Interviewer: Which surface of the target, a DUF3168 domain-containing protein from Betaproteobacteria, does this nanobody cover?

The target is: MADPLAWEMALTRAEFLRLLPVAVGDAPFRIDGDGIVSNGGPPPWRIRLEDRPPRAFGPVGIPVLAVTLEVDADGAARDAFIARFLLGYQRAGG

The starting binder is: QVQLVESGGGLVQVGGSLRLSCVVSGSVSNILVMGWYRQAPGKRREMVADIDYGGGTEYAGSVKGRFTISRDNAKKTSYLQMNNVKPEDTGVYYCRLYATIIYWGQGTQVTVSS

A model of the two together, with the target as the first chain:
């Protein structure tokens, strides 16, 4: 049983999904409502999305998306997946 | 590898002043907003102040006129100048960074004593 990881991201759901293929190394996946599940490729993983209230700042709202990640791997394999996943989002906003 | 490090917290007398700093380390691009939140024991974390990359600011009503947020974009640092502090300002102050991933600092304690 994998320990879940969670972040908030300043992205819409659509923007998150547009970036996801690269973030998971072009591994295939399927979308099922608020959930996203890997279709293969090591390691198996699962993501759950939740839209949060936007952060109001003057006239502009900043989207906030809660992201929960479960990775069915341990040790170096888990760490490598998480690092690639986060890198895909840390640089994409650029 | 991105870290937000708060400093400057501590003990301050009612009516006194304190300056908090938050330094962003690591590789982060596109920093939209830097902000400060606080949490008193047994209460929810609440917004104190936000500042965008162009210097636009927003404050909680309870601190407006007493606290000032600023940022140094070159140093990726935000500052919270707390003036005329009150007992209700006591709490853990957290830096928050709005980039693509939203980051939080570990917090710095501010204690206002009479």

Designer: It covers the target's strand from W7 to M9 and the adjoining A10 and L11, a largely hydrophobic patch from R55 to V64, and a helix bearing Y89 and Q90. The binder's CDR3 loop reaches all three, while CDR2 meets the patch. All structures and binding changes here are computed, not measured. Numbering runs sequentially along each chain, and every mutated position is the binder's.

Interviewer: How does Y to K at position 98, with A to M at 99, compare with the start?

Designer: Its predicted affinity falls far short. In CDR3, Y98 rests against target R55 and I62, while A99 grazes target A10. The variant cannot be placed reliably. Lysine beside arginine may be unfavorable, but neither mutation is isolated.

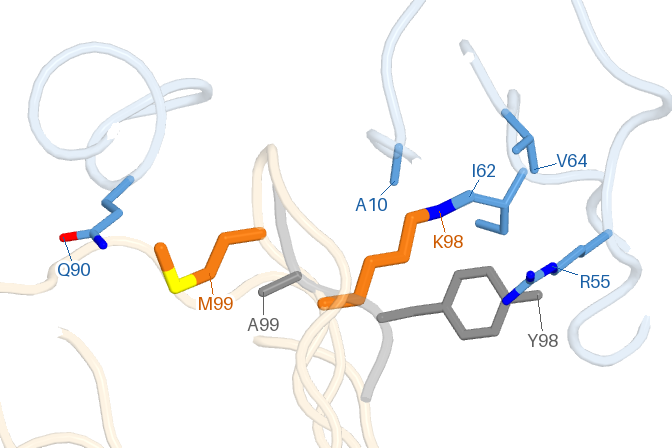
Y to K at 98 and A to M at 99, with old side chains gray, new ones orange, and target residues including A10, R55 and I62 blue. Each close-up shows one of several predicted models, with close polar atoms joined by dashes; a bond that most other predictions lack is treated as absent in the text.

Interviewer: Is Y to W at position 98 tolerated?

Designer: Yes, with predicted affinity about unchanged. Tryptophan keeps target R55 and I62 and adds V64, while binder E58 gains a salt bridge to target R55. Another large aromatic ring apparently serves, but the start remains the current lead.

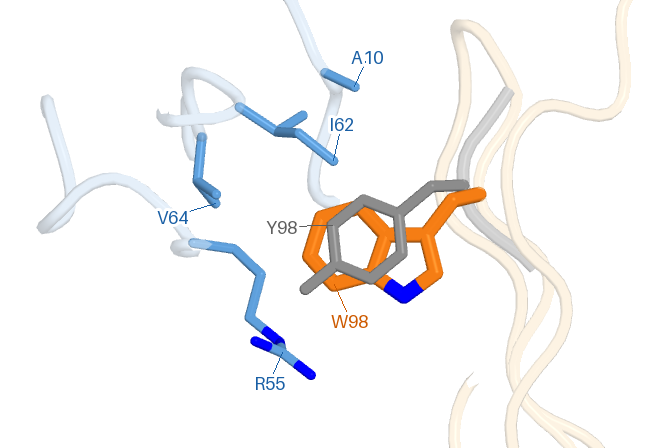
Y to W at 98, with target A10, R55, I62 and V64.

Interviewer: Which way does binding move with L to I at position 32, T to I at 100 and I to F at 102?

Designer: Sharply upward in the prediction, and all three carry forward. In CDR1, I32 gains contact with target I62. In CDR3, positions 100 and 102 keep their backbone hydrogen bonds to target A10 and E8, respectively. I100 still meets target L11 and Y89, and F102 lies over target E8 to A10 and V64. More hydrophobic bulk may fill these surfaces better, though the credit cannot be divided.

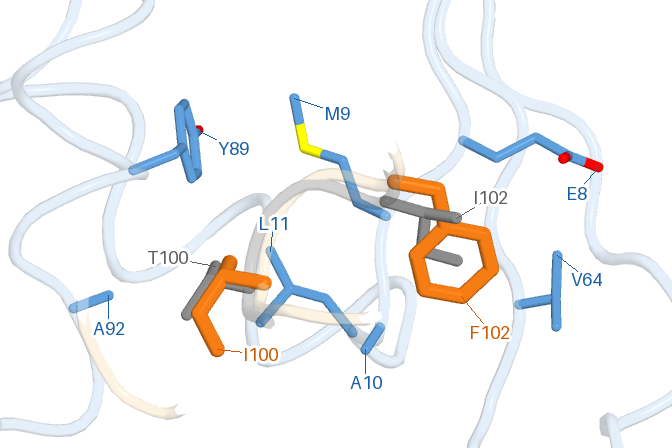
T to I at 100 and I to F at 102, with target E8 to L11, V64 and Y89.

Interviewer: How does R to L at position 96, with Y to R at 98 and F to S at 102, compare with the current lead?

Designer: It is predicted to bind far worse, and its placement is uncertain. The mutations remove R96's salt bridge to target E8 and both aromatic rings, any of which could matter.

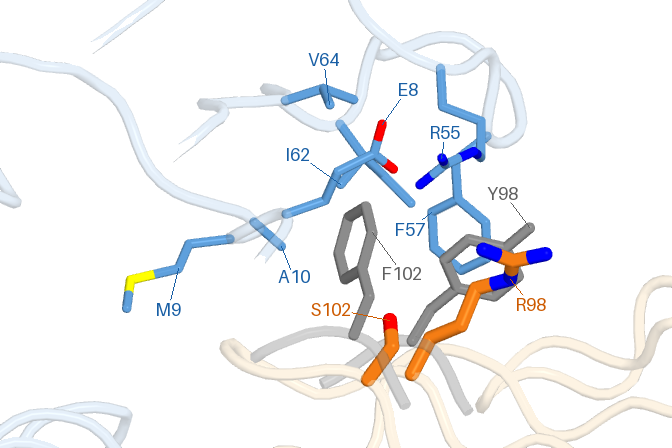
F to S at 102 and Y to R at 98, with target E8, R55, F57 and V64.

Interviewer: Are S to G at position 29 and G to I at 56 tolerated?

Designer: Yes, and predicted affinity even improves, so both stay. In CDR1, position 29 gives up a hydrogen bond to target Q90's backbone, while neighboring N30 gains a backbone hydrogen bond with target G93. Glycine's flexibility may allow this. I56 in CDR2 makes no steady contact, but its contribution cannot be excluded.

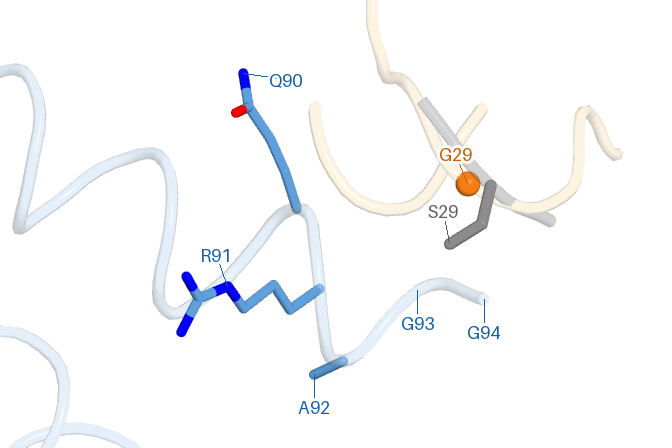
S to G at 29, with target Q90 to G94.

Interviewer: Where does binding go with D to Y at position 50 and I to H at 100?

Designer: Steeply downward, as modelled, with no dependable arrangement. In the current lead, CDR2's D50 forms a salt bridge with target R55, and I100 nestles among target L11, Y89, A92 and G93. Losing the charge or burying a polar ring could each be costly.

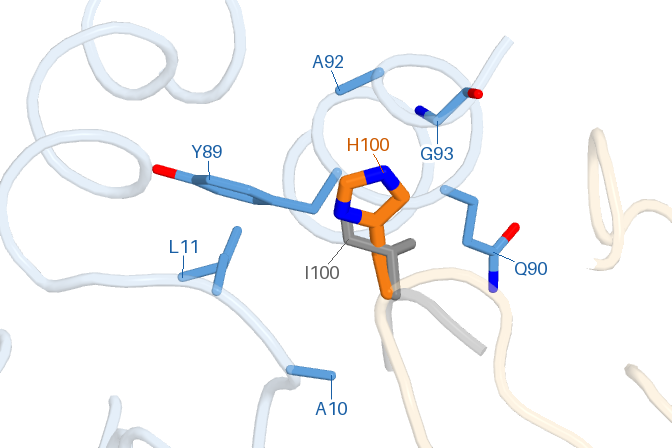
I to H at 100, with target L11, Y89, A92 and G93.

Interviewer: How do I to V at position 32, Y to H at 98 and I to V at 101 fare against the current lead?

Designer: Expected affinity falls far short. All three shrink side chains that touch the target: 32 at I62, 98 at R55 and F57, and 101 at W7, M9 and Q90. Poorer packing is plausible, but no reliable structure supports it.

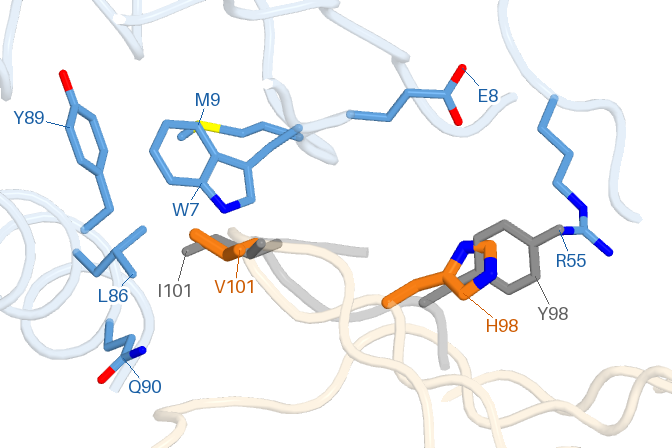
I to V at 101 and Y to H at 98, with target W7, M9, R55 and Q90.

Interviewer: Is Y to S at position 98 tolerated on its own?

Designer: No, much of the predicted affinity is lost, and the binder finds no convincing position. Tyrosine hydrogen-bonds to target R55 and leans against both it and F57. Serine retains a hydroxyl but probably lacks the necessary reach and surface.

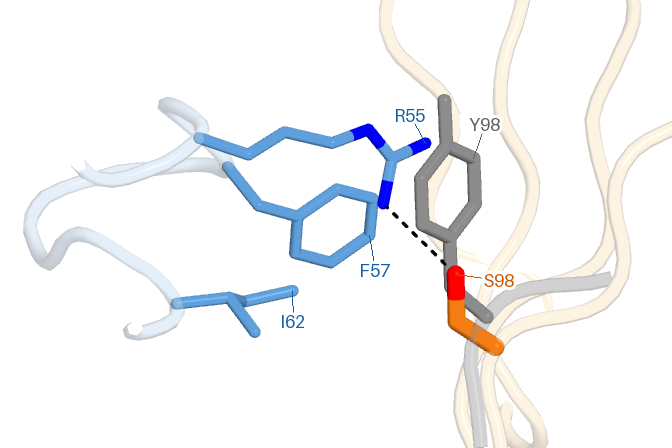
Y to S at 98, with target R55, F57 and I62.

Interviewer: Which direction does binding take with Y to S at position 53?

Designer: It stays roughly flat in the prediction. Neither residue at this CDR2 position steadily touches the target, which probably explains why. The current lead keeps tyrosine.

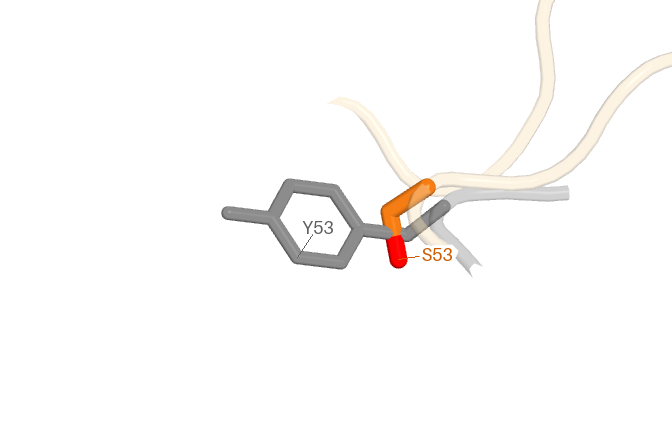
Y to S at 53, with no target residue close enough to draw.

Interviewer: How does I to G at position 32, with E to V at 58 and I to T at 100, compare?

Designer: It falls far below the current lead in computed affinity. G32 loses target I62. In CDR2, V58 trades a hydrogen bond to target G58's backbone for contact with target F57. T100 hydrogen-bonds to target G93 but loses A92, and binder N30's backbone bond disappears. The new contacts apparently do not repay the losses.

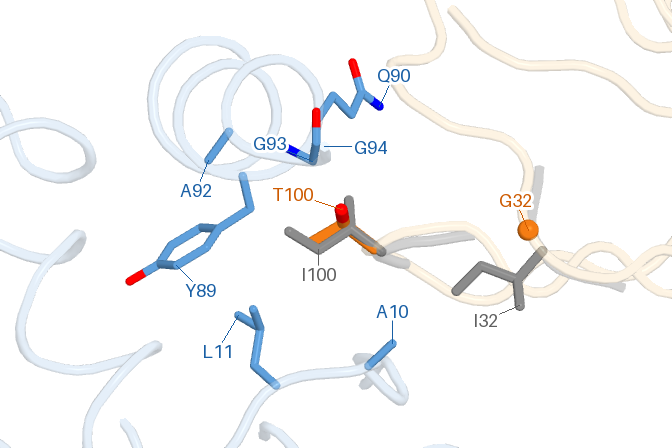
I to T at 100 and I to G at 32, with target A10, L11, Y89 and G93.

Interviewer: Can the binder take G to A at position 29 and Y to W at 103 without losing affinity?

Designer: No, predicted affinity drops. A29, like glycine, only brushes the target, but binder N30 loses its bond to target G93. In CDR3, W103 gives up tyrosine's hydrogen bond to target Q90 for glancing contacts. Either mutation could be responsible.

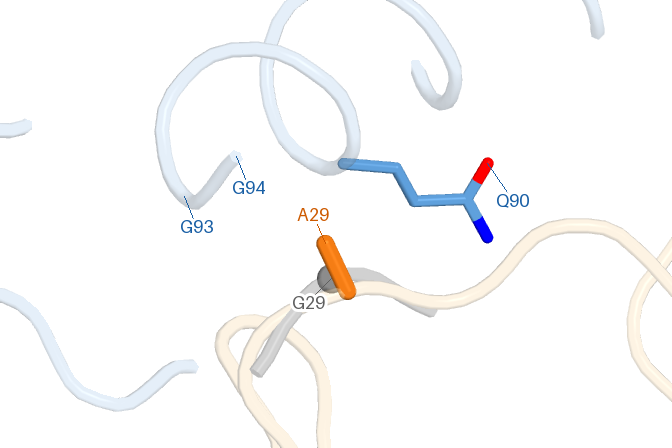
G to A at 29, with target Q90, G93 and G94.

Interviewer: Which way does binding move with I to F at position 100 and I to L at 101?

Designer: Far downward, by prediction. F100 keeps its backbone bond but loses target L11, A92 and G93, while L101 retains target W7 and M9. Binder N30 and Y103 also lose their hydrogen bonds. Both replacements are hydrophobic, so shape seems to matter too.

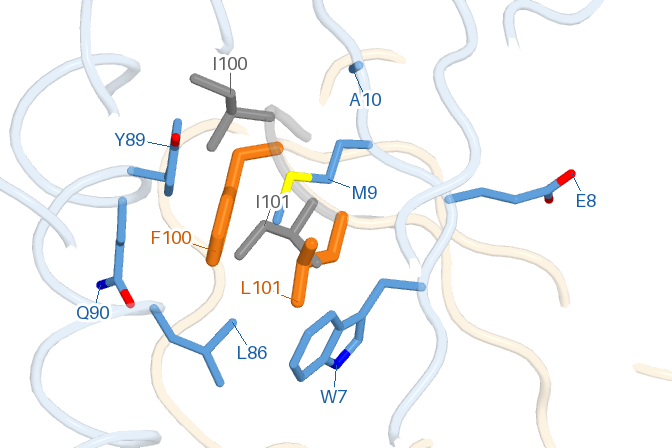
I to F at 100 and I to L at 101, with target W7, M9, Y89 and Q90.

Interviewer: How does I to A at position 100 alone compare with the current lead?

Designer: Its predicted affinity falls short. Alanine keeps the backbone bond to target A10 and touches Q90, but loses L11, Y89, A92 and G93. Binder N30's bond also goes. This round suggests that isoleucine's bulk adds something beyond backbone pairing.

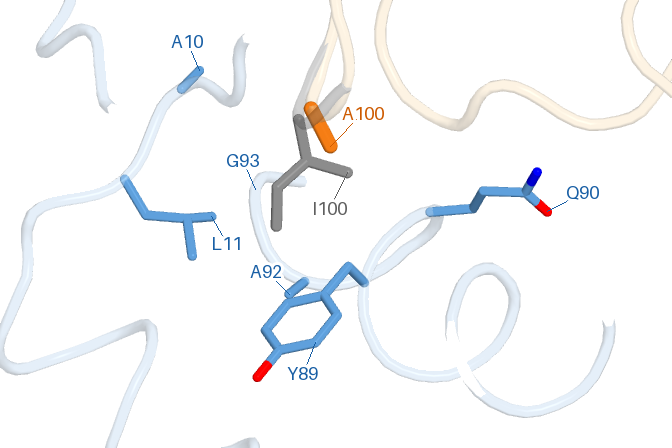
I to A at 100, with target A10, L11, Y89 and Q90.

Interviewer: Is D to T at position 52 tolerated?

Designer: Yes, and modelled affinity rises, making this the current lead. D52 in CDR2 has no steady contact, whereas T52 meets target V60, and binder I56 now reaches target P59. An uncharged side chain with a methyl group probably suits this hydrophobic patch better than a carboxylate.

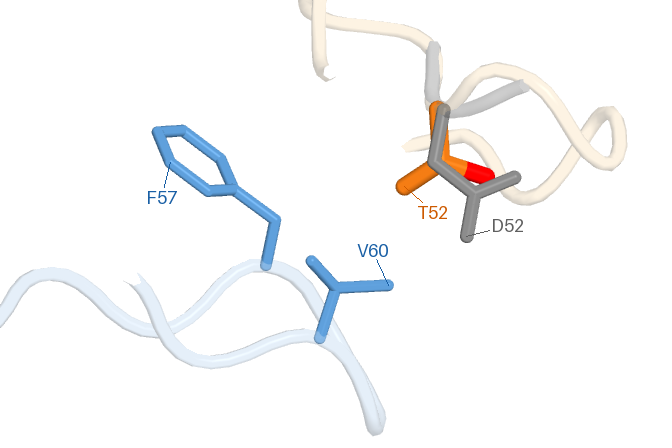
D to T at 52, with target F57 and V60.

Interviewer: Where does binding go with I to L at position 100 and I to F at 101?

Designer: Sharply downward in the prediction. L100 loses target L11, A92 and G93, while F101 reaches target L86 and Q90 but leaves Y89. Binder R96 and F102 lose their bonds to target E8, and N30 its bond to target G93. The new shapes may push CDR3 out of alignment.

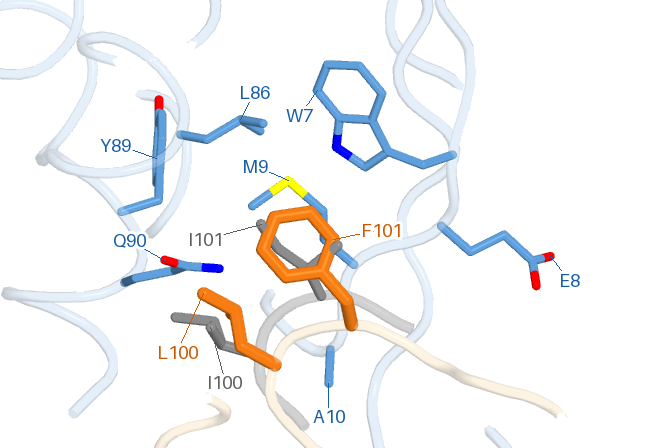
I to L at 100 and I to F at 101, with target W7 to A10, L86 and Y89.

Interviewer: How does Y to F at position 98 compare?

Designer: Its predicted affinity closely matches the current lead, which keeps tyrosine. Phenylalanine loses the hydrogen bond to target R55 but lies against R55, F57 and I62. Alongside tryptophan and serine, this suggests the ring matters more than the hydroxyl.

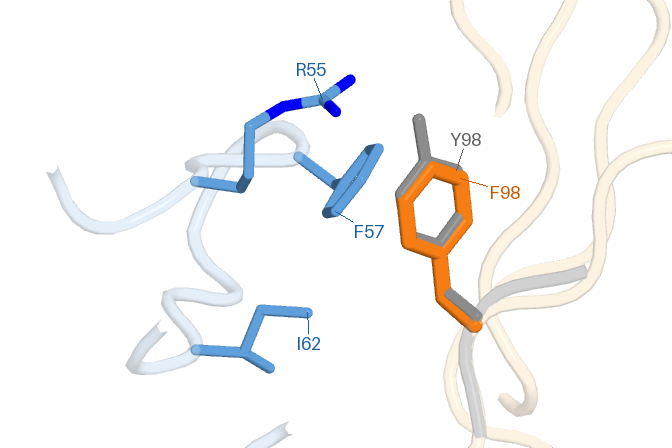
Y to F at 98, with target R55, F57 and I62.

Interviewer: Is I to E at position 100 tolerated?

Designer: No, predicted affinity falls heavily, and no trustworthy complex emerges. Isoleucine sits among target L11, Y89, A92 and G93, where a carboxylate would probably shed water without finding a compensating charge.

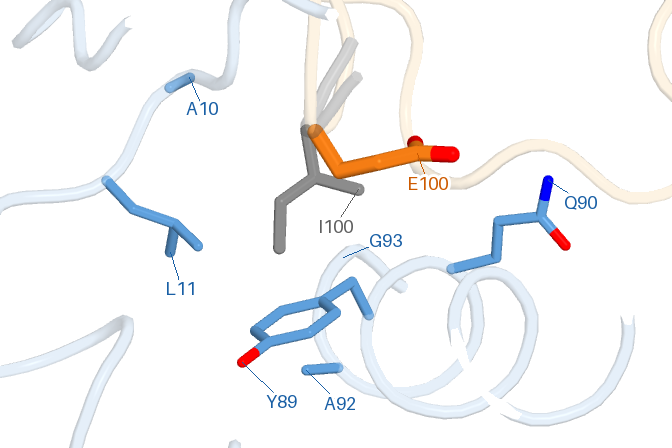
I to E at 100, laid onto the earlier design's pose, with target L11, Y89, A92 and G93.

Interviewer: Which way does binding move with V to M at position 33, D to Q at 50 and F to K at 102?

Designer: Far downward, as computed, with the placement unresolved. V33 in CDR1 and D50 both touch target F57, while F102 covers the target strand, I62 and V64. Lysine may suit that surface poorly, but the three effects cannot be separated.

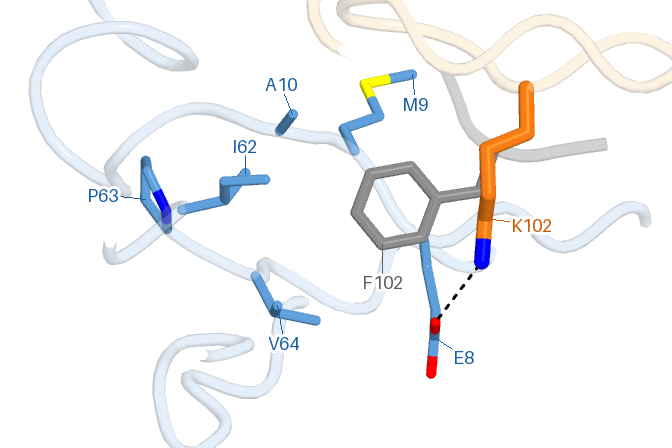
F to K at 102, with target E8 to A10 and I62 to V64.

Interviewer: Which design comes out best overall?

Designer: The one combining S to G at 29, L to I at 32, D to T at 52, G to I at 56, T to I at 100 and I to F at 102. It is predicted to bind far better than the start, with a confidently modelled interface.

Its sequence is: QVQLVESGGGLVQVGGSLRLSCVVSGSVGNIIVMGWYRQAPGKRREMVADITYGGITEYAGSVKGRFTISRDNAKKTSYLQMNNVKPEDTGVYYCRLYAIIFYWGQGTQVTVSS

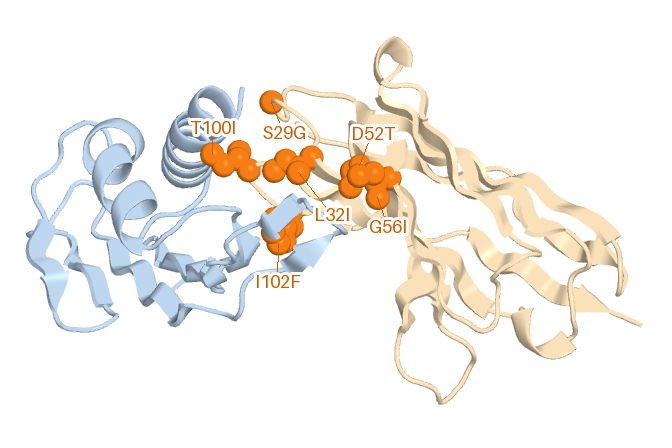
The whole final complex, with the target pale blue, the binder pale orange and side chains that differ from the start as orange spheres.

Interviewer: What does this target want from a binder?

Designer: The predictions favor a CDR3 whose backbone pairs with target E8 and A10, carrying isoleucines at 100 and 101 and phenylalanine at 102. They favor a large aromatic ring at 98, where Y, F and W perform similarly. Binder R96 offers a positive charge to target E8, and Y103 a hydrogen bond to target Q90.

Around that core, they favor glycine at 29, with N30's backbone meeting target G93, and uncharged, branched side chains at 32, 33, 52 and 56 against the target's F57 to I62 patch. The support is most direct at 52, 98 and 100, since the other preferences rest on combined mutations.

They argue against serine at 98 and against alanine or glutamate at 100. Less directly, they discourage positive charges at 98 and 102, and reshaping the isoleucine pair, even with other hydrophobic residues.